Substitutions in a minibinder designed against acyl carrier protein

The target is acyl carrier protein from the Terrabacteria group.

Target sequence: MNEQKMKELFVKTYELDMKPEEIESNQVLFGPESSFGLDSIDVLRFISALKDEYQLQLGSIRTDTFKNIEAITQFVEKQS

Starting binder sequence: SDEEERFEEQLAIIIKVLEEFERAKKLDDEEKEIIAEEFIEELIKYFKNNGGDFERAKDLFKEIFQ

The predicted pose of the binder on its target:
């Protein structure tokens, strides 16, 4: 799993009108500081999308796991 | 800020529900379904009482739980 594929999944999940490359790896994705307007329930949707694409162990998720693309990608890489 | 704290609190509850769902998967199918419905109802109560979009959360959990 790499960050480009993670960005592609993010754009697809929320049907964003942008290219994956426009997302910076350290850009805040969720919460009040998000430029995407995504909230805590949206995190649930992305967790579901990741679970469908990868076999994740949900017990290791923390509130900062979904901060940005870099954090999510590292989390997924640790699962393998 | 109060908005960041609310976001983090809501996310923590979502994560807790997901952890309980994973633990429930280890039970037989009948027990799993009962426990999962219970956790979905508790999550809905939390969002309703704390200003979340409970209808959206309910729909997402039902899709996942199928």
């Amino acid at each position: 799993m790499n960050e480009q594929k993670m960005k592609e999944l993010f754009v697809k999940t929320y049907e964003l009108d942008m290219k994956p490359e426009e997302i910076e790896s350290n850009q805040v994705l969720f919460g009040p500081e998000s430029s995407f307007g995504l909230d805590s329930i949206d995190v649930l949707r992305f967790i579901s999308a990741l679970k469908d694409e990868y076999q994740l162990q949900l017990g290791s998720i923390r509130t900062d796991t979904f901060k940005n693309i870099e954090a999510i990608t590292q989390f997924v890489e640790k699962q393998s | 800020s109060d908005e960041e704290e609310r976001f983090e609190e809501q996310l923590a509850i979502i994560i807790k529900v997901l952890e309980e769902f994973e633990r429930a998967k280890k039970l037989d199918d009948e027990e799993k379904e009962i426990i999962a419905e219970e956790f979905i109802e508790e999550l809905i109560k939390y969002f309703k009482n704390n200003g979340g979009d409970f209808e959206r959360a309910k729909d997402l959990f039902k899709e996942i739980f199928q």

All structures and binding outcomes described here are computed predictions, and none has been checked by experiment.

In step 1, I64V within the binding region of the binder has a neutral influence on predicted binding. I64, in helix 3, lies against target L44 and S48. The shorter valine meets target I47 and S48 and forms a backbone hydrogen bond to K51, while binder L18 loses touch with target L44 and I47. These gains and losses may cancel, and the starting design remains the current lead.

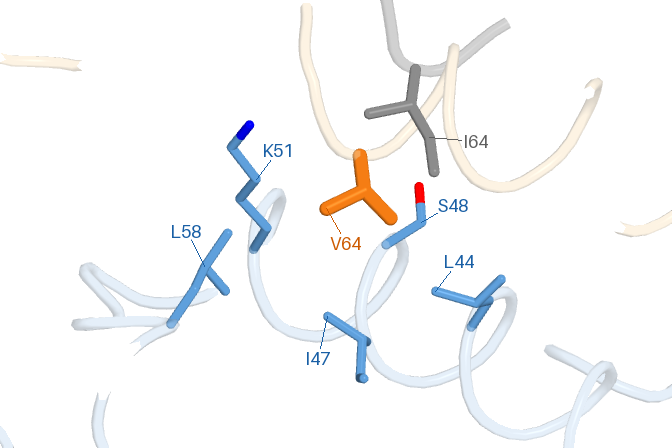
I64V beside target L44, I47, S48, K51 and L58, with the old side chain in gray, the new one in orange and target residues in blue. Throughout, dashed lines are the polar contacts of just the one model drawn; a bond that most other predictions lack is treated as absent in the text.

In step 2, the sequence containing I64L is predicted to bind with essentially unchanged tightness. Leucine keeps the contacts with target L44 and S48 and adds a backbone hydrogen bond to K51. The site appears to accept several aliphatic shapes, and the substitution is not kept.

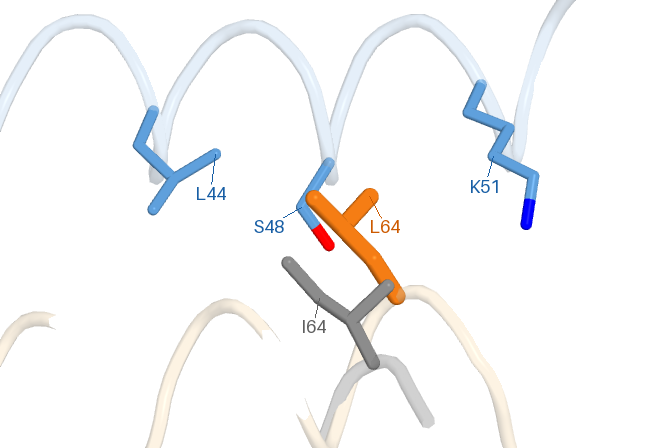
I64L with target L44, S48 and K51.

In step 3, E4L/Q10D/F39M is predicted to help binding. In binder helix 1, L4 retains the contact with target P32 and removes a negative charge from the vicinity of target E33. Binder D10 preserves the hydrogen bond to target S40 and also packs against it, whereas position 39, in helix 2, has no stable target contact before or after. Reduced repulsion or a closer fit at S40 could explain the gain, but their effects are not separated. All three substitutions enter the current lead.

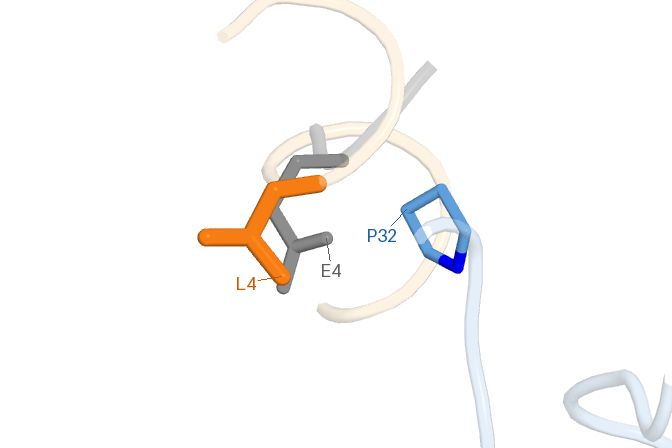
E4L next to target P32.

In step 4, L60E within the binding region favors binding in the model. Like the leucine it replaces in helix 3, the glutamate rests against target I41, L44 and R45, so the contacts alone do not explain the gain. Plausibly, its methylene groups preserve the packing while its carboxylate complements the positive charge of R45. E60 is carried forward.

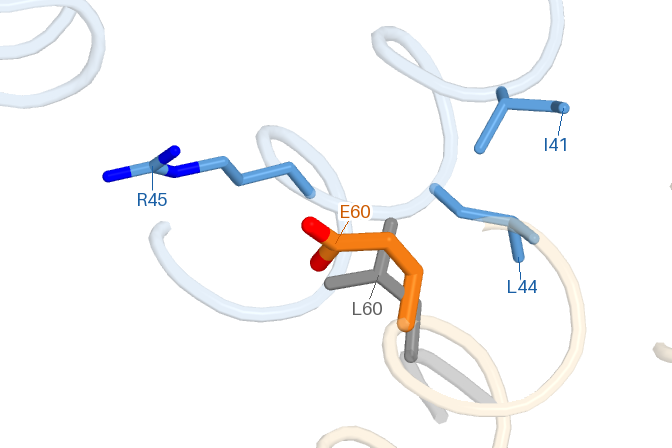
L60E with target I41, L44 and R45.

In step 5, the sequence containing L11M/I64V is predicted to bind more tightly. In helix 1, the flexible methionine keeps the contact with target V43 and exchanges T63 for S40. Binder V64 retains what isoleucine touches in the current lead (target L44, I47, S48 and K51) and adds a backbone hydrogen bond to S48. Binder D10 renews its contacts with target S40, and binder F21 reaches target L58. The neutral result of I64V in step 1 points toward methionine, but the background has since changed, so neither can take sole credit. Both join the current lead.

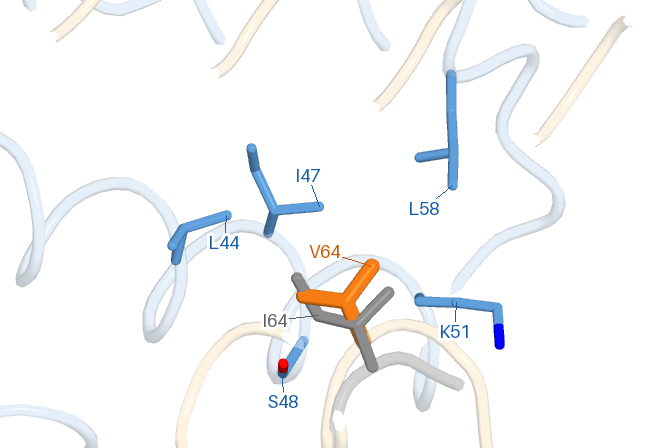
I64V among target L44, I47, S48, K51 and L58.

In step 6, L4E/D29E/E63K is computed to be binding-neutral. The restored binder E4 still touches target P32 and again lies near the like charge of E33. Binder position 29, in helix 2, makes no lasting target contact, and position 63, in helix 3, only grazes target S48 with either charge. The result suggests that repulsion at position 4 is a minor factor. The current lead is unchanged.

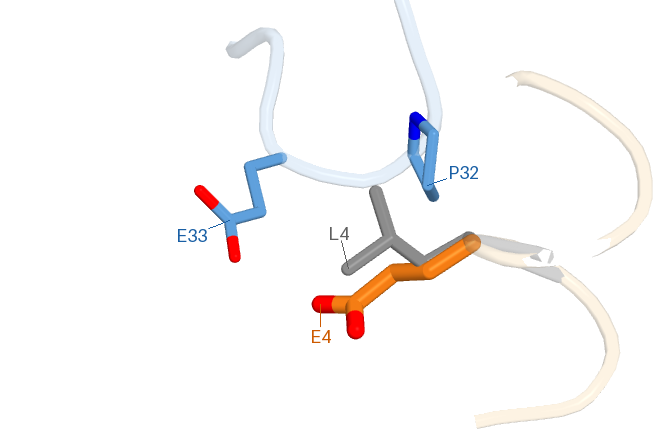
L4E near target P32 and E33.

In step 7, R56I/A57W/F65Y in binder helix 3 is predicted to disfavor binding. R56 forms salt bridges with target D39 and D42 and lies against I41, whereas isoleucine keeps only the nonpolar contact. Binder W57 covers target S40 as well as I41, and binder Y65 gains a backbone hydrogen bond to target K51, but binder F47 loses its contact with target I41. The missing charge pairs are a likely cause, although crowding by tryptophan could contribute. None of the three is kept.

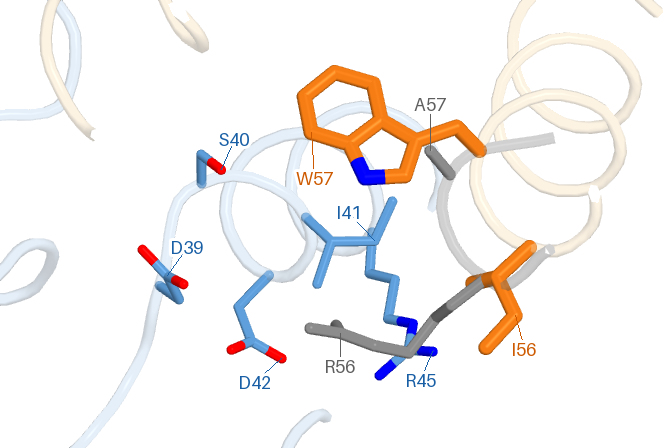
R56I/A57W with target D39, S40, I41, D42 and R45.

In step 8, the sequence containing I15Q/E63K is expected to bind about as tightly as the current lead. I15, in helix 1, sits against the target loop residues I61, R62 and T63. Glutamine gives up I61 but hydrogen bonds to the backbone of T63, which may compensate for the lost nonpolar packing. Binder K63 remains peripheral, and binder E19 loses its contact with target G59 and its salt bridge to R62. The pair is not adopted.

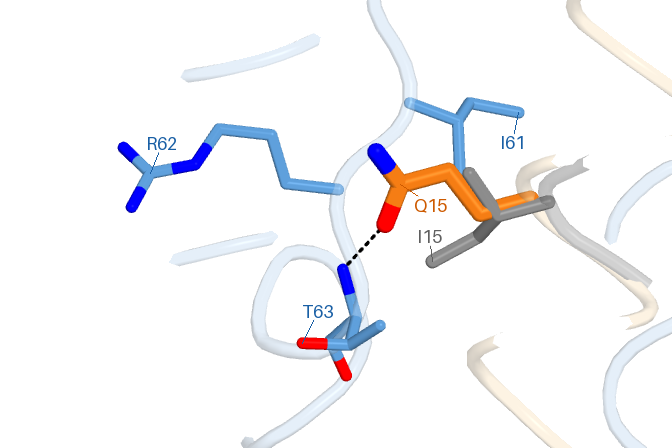
I15Q against target I61, R62 and T63.

In step 9, F61A helps predicted binding. The phenylalanine, in helix 3, packs against target L44, which alanine scarcely reaches, and binder L18 gains a contact with target I61. Because the direct contact shrinks, the benefit is probably indirect: removing a bulky ring may let the binder helices settle more favorably on the target. This design becomes the current lead.

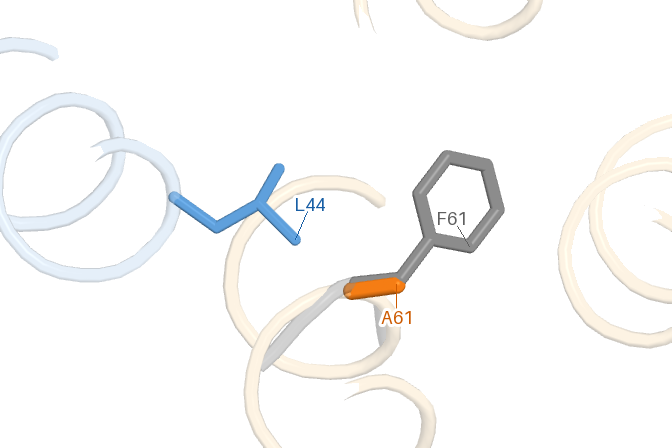
F61A beside target L44.

In step 10, I15Q alone has a neutral influence on modelled binding. Glutamine again trades packing against target I61 for a hydrogen bond to the T63 backbone. Binder M11 picks up target T63, and binder V64 loses its packing against target S48. The target loop seems to accept either a nonpolar or a hydrogen-bonding partner, and the current lead keeps I15.

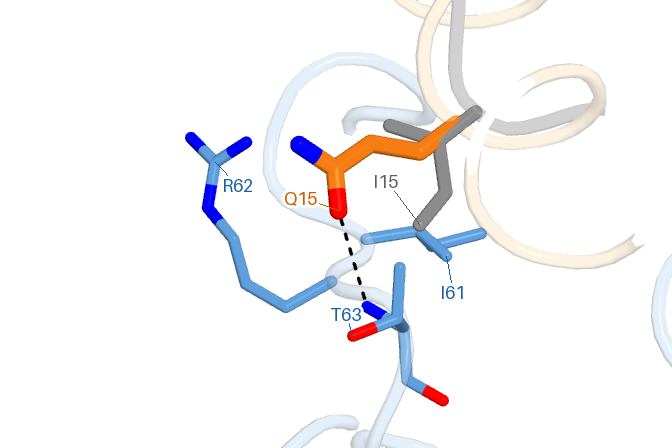
I15Q with the target loop residues I61, R62 and T63.

In step 11, the sequence containing I15Q/F21Y/E63K binds with about the same predicted tightness. Q15 behaves as before, and tyrosine at position 21 of helix 1 lies against target L58 just as phenylalanine does, suggesting that the hydroxyl adds little. Binder K63 comes near the like charge of target R45 without an evident net cost. The current lead stands.

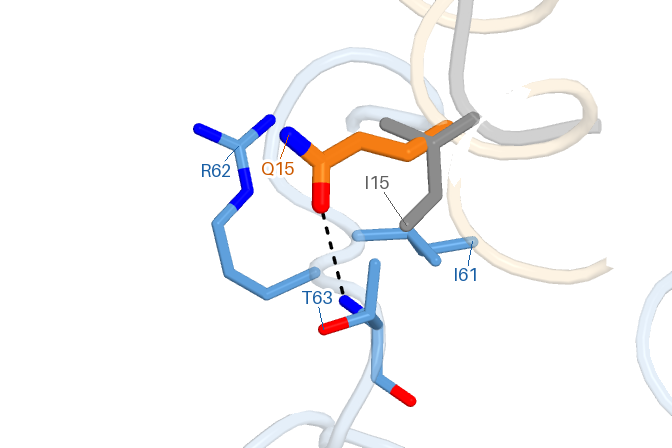
I15Q, one of this step's substitutions, with target I61, R62 and T63.

In step 12, F47I is predicted to hinder binding severely. Both side chains at this position in binder helix 2 touch target I41, but in the variant, binder E60 loses the salt bridge that it makes with target R45 in the current lead. Binder F7 gains a contact with target D39. These changes hardly account for so large an effect. The aromatic ring may fill space or support the neighboring helix in a way that the smaller, branched isoleucine cannot. F47 is retained.

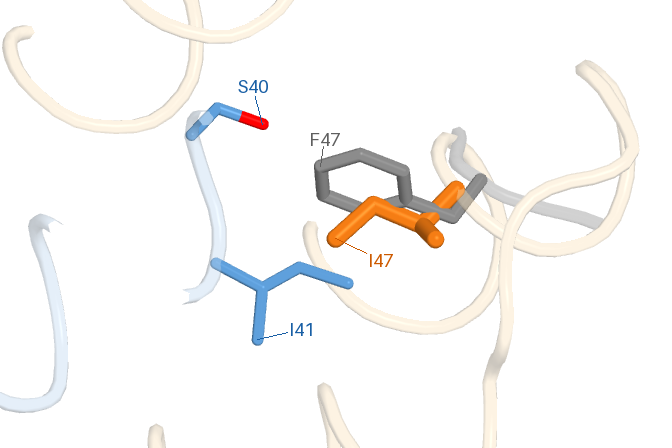
F47I with target S40 and I41.

In step 13, F7K/I14V/K25R in binder helix 1 disfavors binding in the prediction. F7 spreads across target F30, G31, P32 and S40, whereas lysine reaches only P32. Binder E3 also parts from target P32, and binder D10 from target S40. Valine keeps the contacts of I14 with target S40 and L44, and arginine packs against target L58 where K25 only brushed L56. Loss of the broad aromatic surface is the likeliest cause, though it is not tested alone. The variant is discarded.

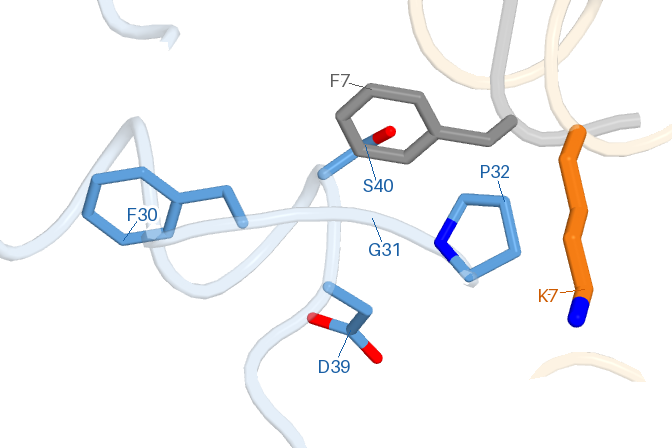
F7K with target F30, G31, P32, D39 and S40.

In step 14, D2E/I15Q/E63K is binding-neutral in the model. Neither acidic residue at binder position 2 engages the target consistently, and binder K63 only skims target S48 and K51. Binder Q15 repeats its exchange of target I61 for the T63 backbone. Two peripheral changes thus appear to add nothing to a tolerated one, and none is carried forward.

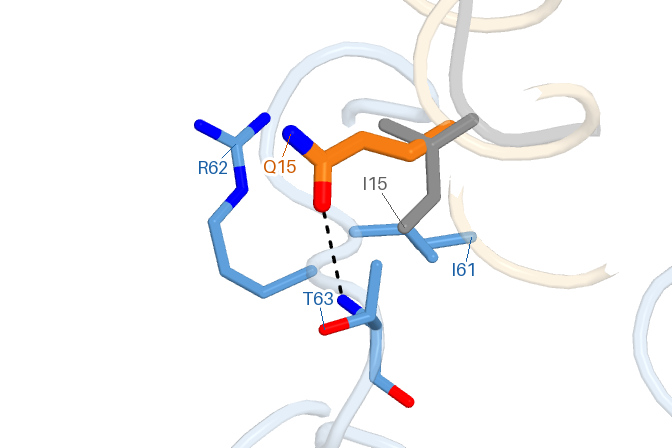
I15Q facing target I61, R62 and T63.

In step 15, I15Q/F47I within the binding region is predicted to strongly disfavor binding. Glutamine makes its usual loop contacts, the new isoleucine still touches target I41, and binder M11 shifts from target S40 to T63. Since I15Q alone is neutral and F47I alone is very damaging, the loss is best assigned to F47I. The salt bridge between binder E60 and target R45 is not lost this time, which argues that the ring matters for more than maintaining that pair. The current lead is kept.

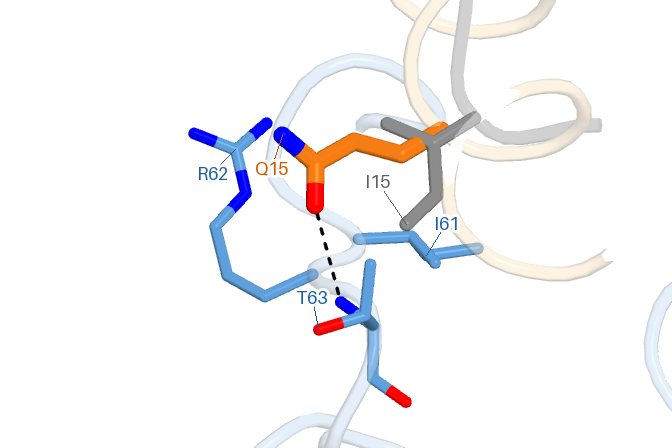
I15Q alongside target I61, R62 and T63.

In step 16, the sequence containing I15Q/K62E is computed to bind with much the same tightness. Binder Q15 once more hydrogen bonds to the backbone of target T63. Position 62, in binder helix 3, has no persistent target contact as lysine or glutamate, which probably explains why reversing its charge matters little. Neither substitution is adopted.

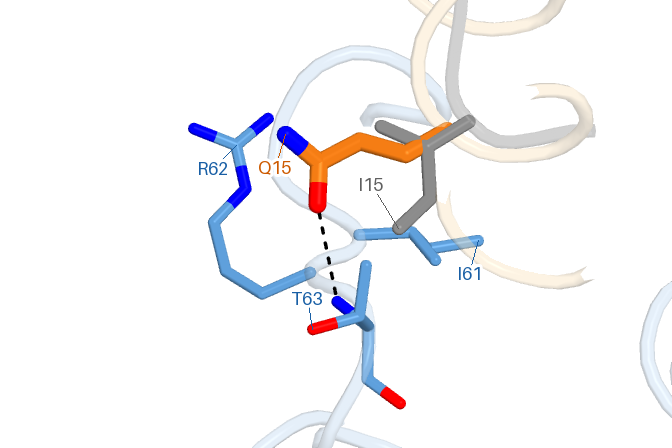
I15Q near target I61, R62 and T63.

In step 17, E19Y/E63D is predicted to be binding-neutral. Tyrosine, in helix 1, keeps the contact of E19 with target G59 but cannot form its salt bridge to R62. Binder D63, like the glutamate before it, is only marginally in touch with target S48. The R62 salt bridge appears dispensable, as in step 8, and the current lead stays as it is.

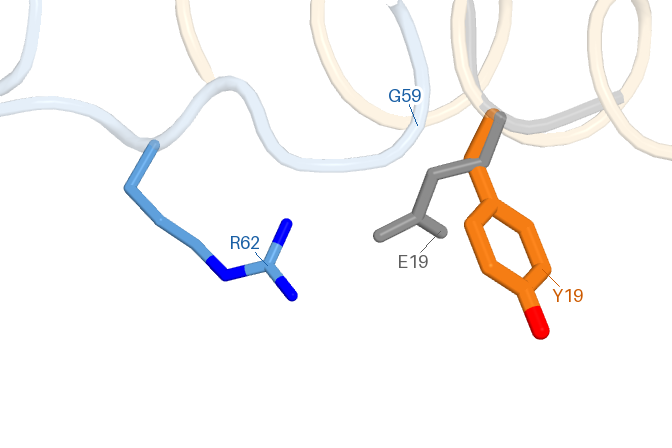
E19Y with target G59 and R62.

In step 18, M11V/I14W/A61Y within the binding region strongly disfavors predicted binding. Binder V11 still meets target S40 and V43, binder W14 adds target I41 to S40 and L44, and binder Y61 makes as little contact with target L44 as alanine does. Further along helix 1, however, I15 loses target R62 and T63, and L18 loses target I61. The added bulk may lever this part of the helix off the target loop, although no single substitution can be blamed. The variant is not kept.

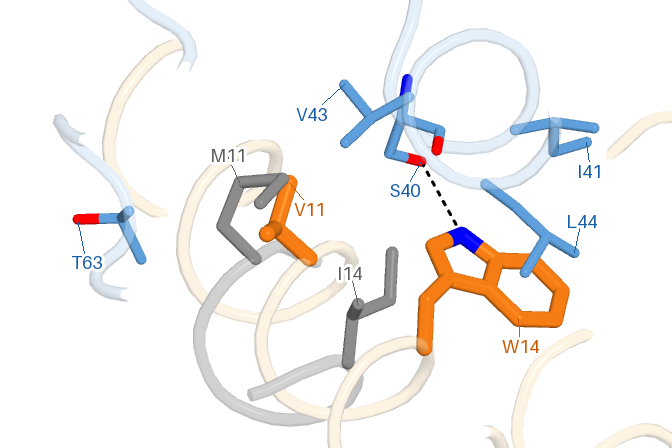
M11V/I14W with target S40, I41, V43, L44 and T63.

The best design overall is the one from step 9, which carries E4L/Q10D/L11M/F39M/L60E/F61A/I64V. It is predicted to bind far better than the starting design, and its interface is modelled with confidence.

Final binder sequence: SDELERFEEDMAIIIKVLEEFERAKKLDDEEKEIIAEEMIEELIKYFKNNGGDFERAKDEAKEVFQ

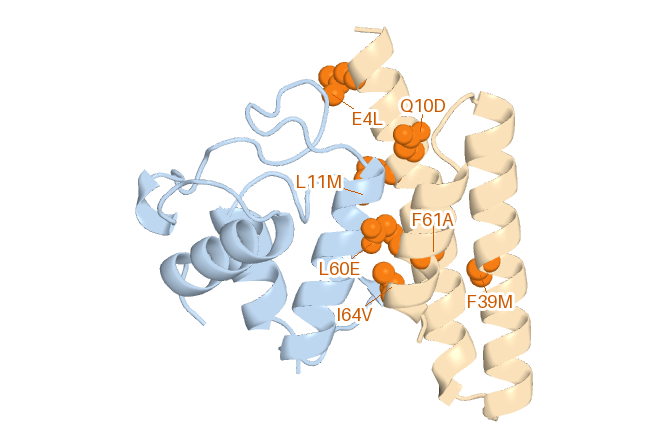
The final complex, with the target in pale blue, the binder in pale orange and side chains that differ from the start as orange spheres.

For this target, the predictions favor nonpolar coverage of the helix running from S40 to S48, bordered by complementary charges. On the binder, that means phenylalanine at position 47 against target I41, an aromatic ring at position 7 over target F30 to P32, and moderately sized nonpolar residues at positions 11, 14 and 64 against target V43, L44 and I47. Binder L18 and F21 extend this surface to target L58. The favored polar arrangement pairs binder R56 with target D39 and D42, binder E60 with target R45, and binder D10 with target S40. Binder position 61 does better with alanine than with phenylalanine, while positions 15, 19 and 63 tolerate the alternatives tried. The clearest change to avoid is isoleucine in place of binder F47. On the less direct evidence of combined substitutions, the predictions also weigh against removing the ring of F7 or the charge of R56, and against placing tryptophan at binder position 14 or 57.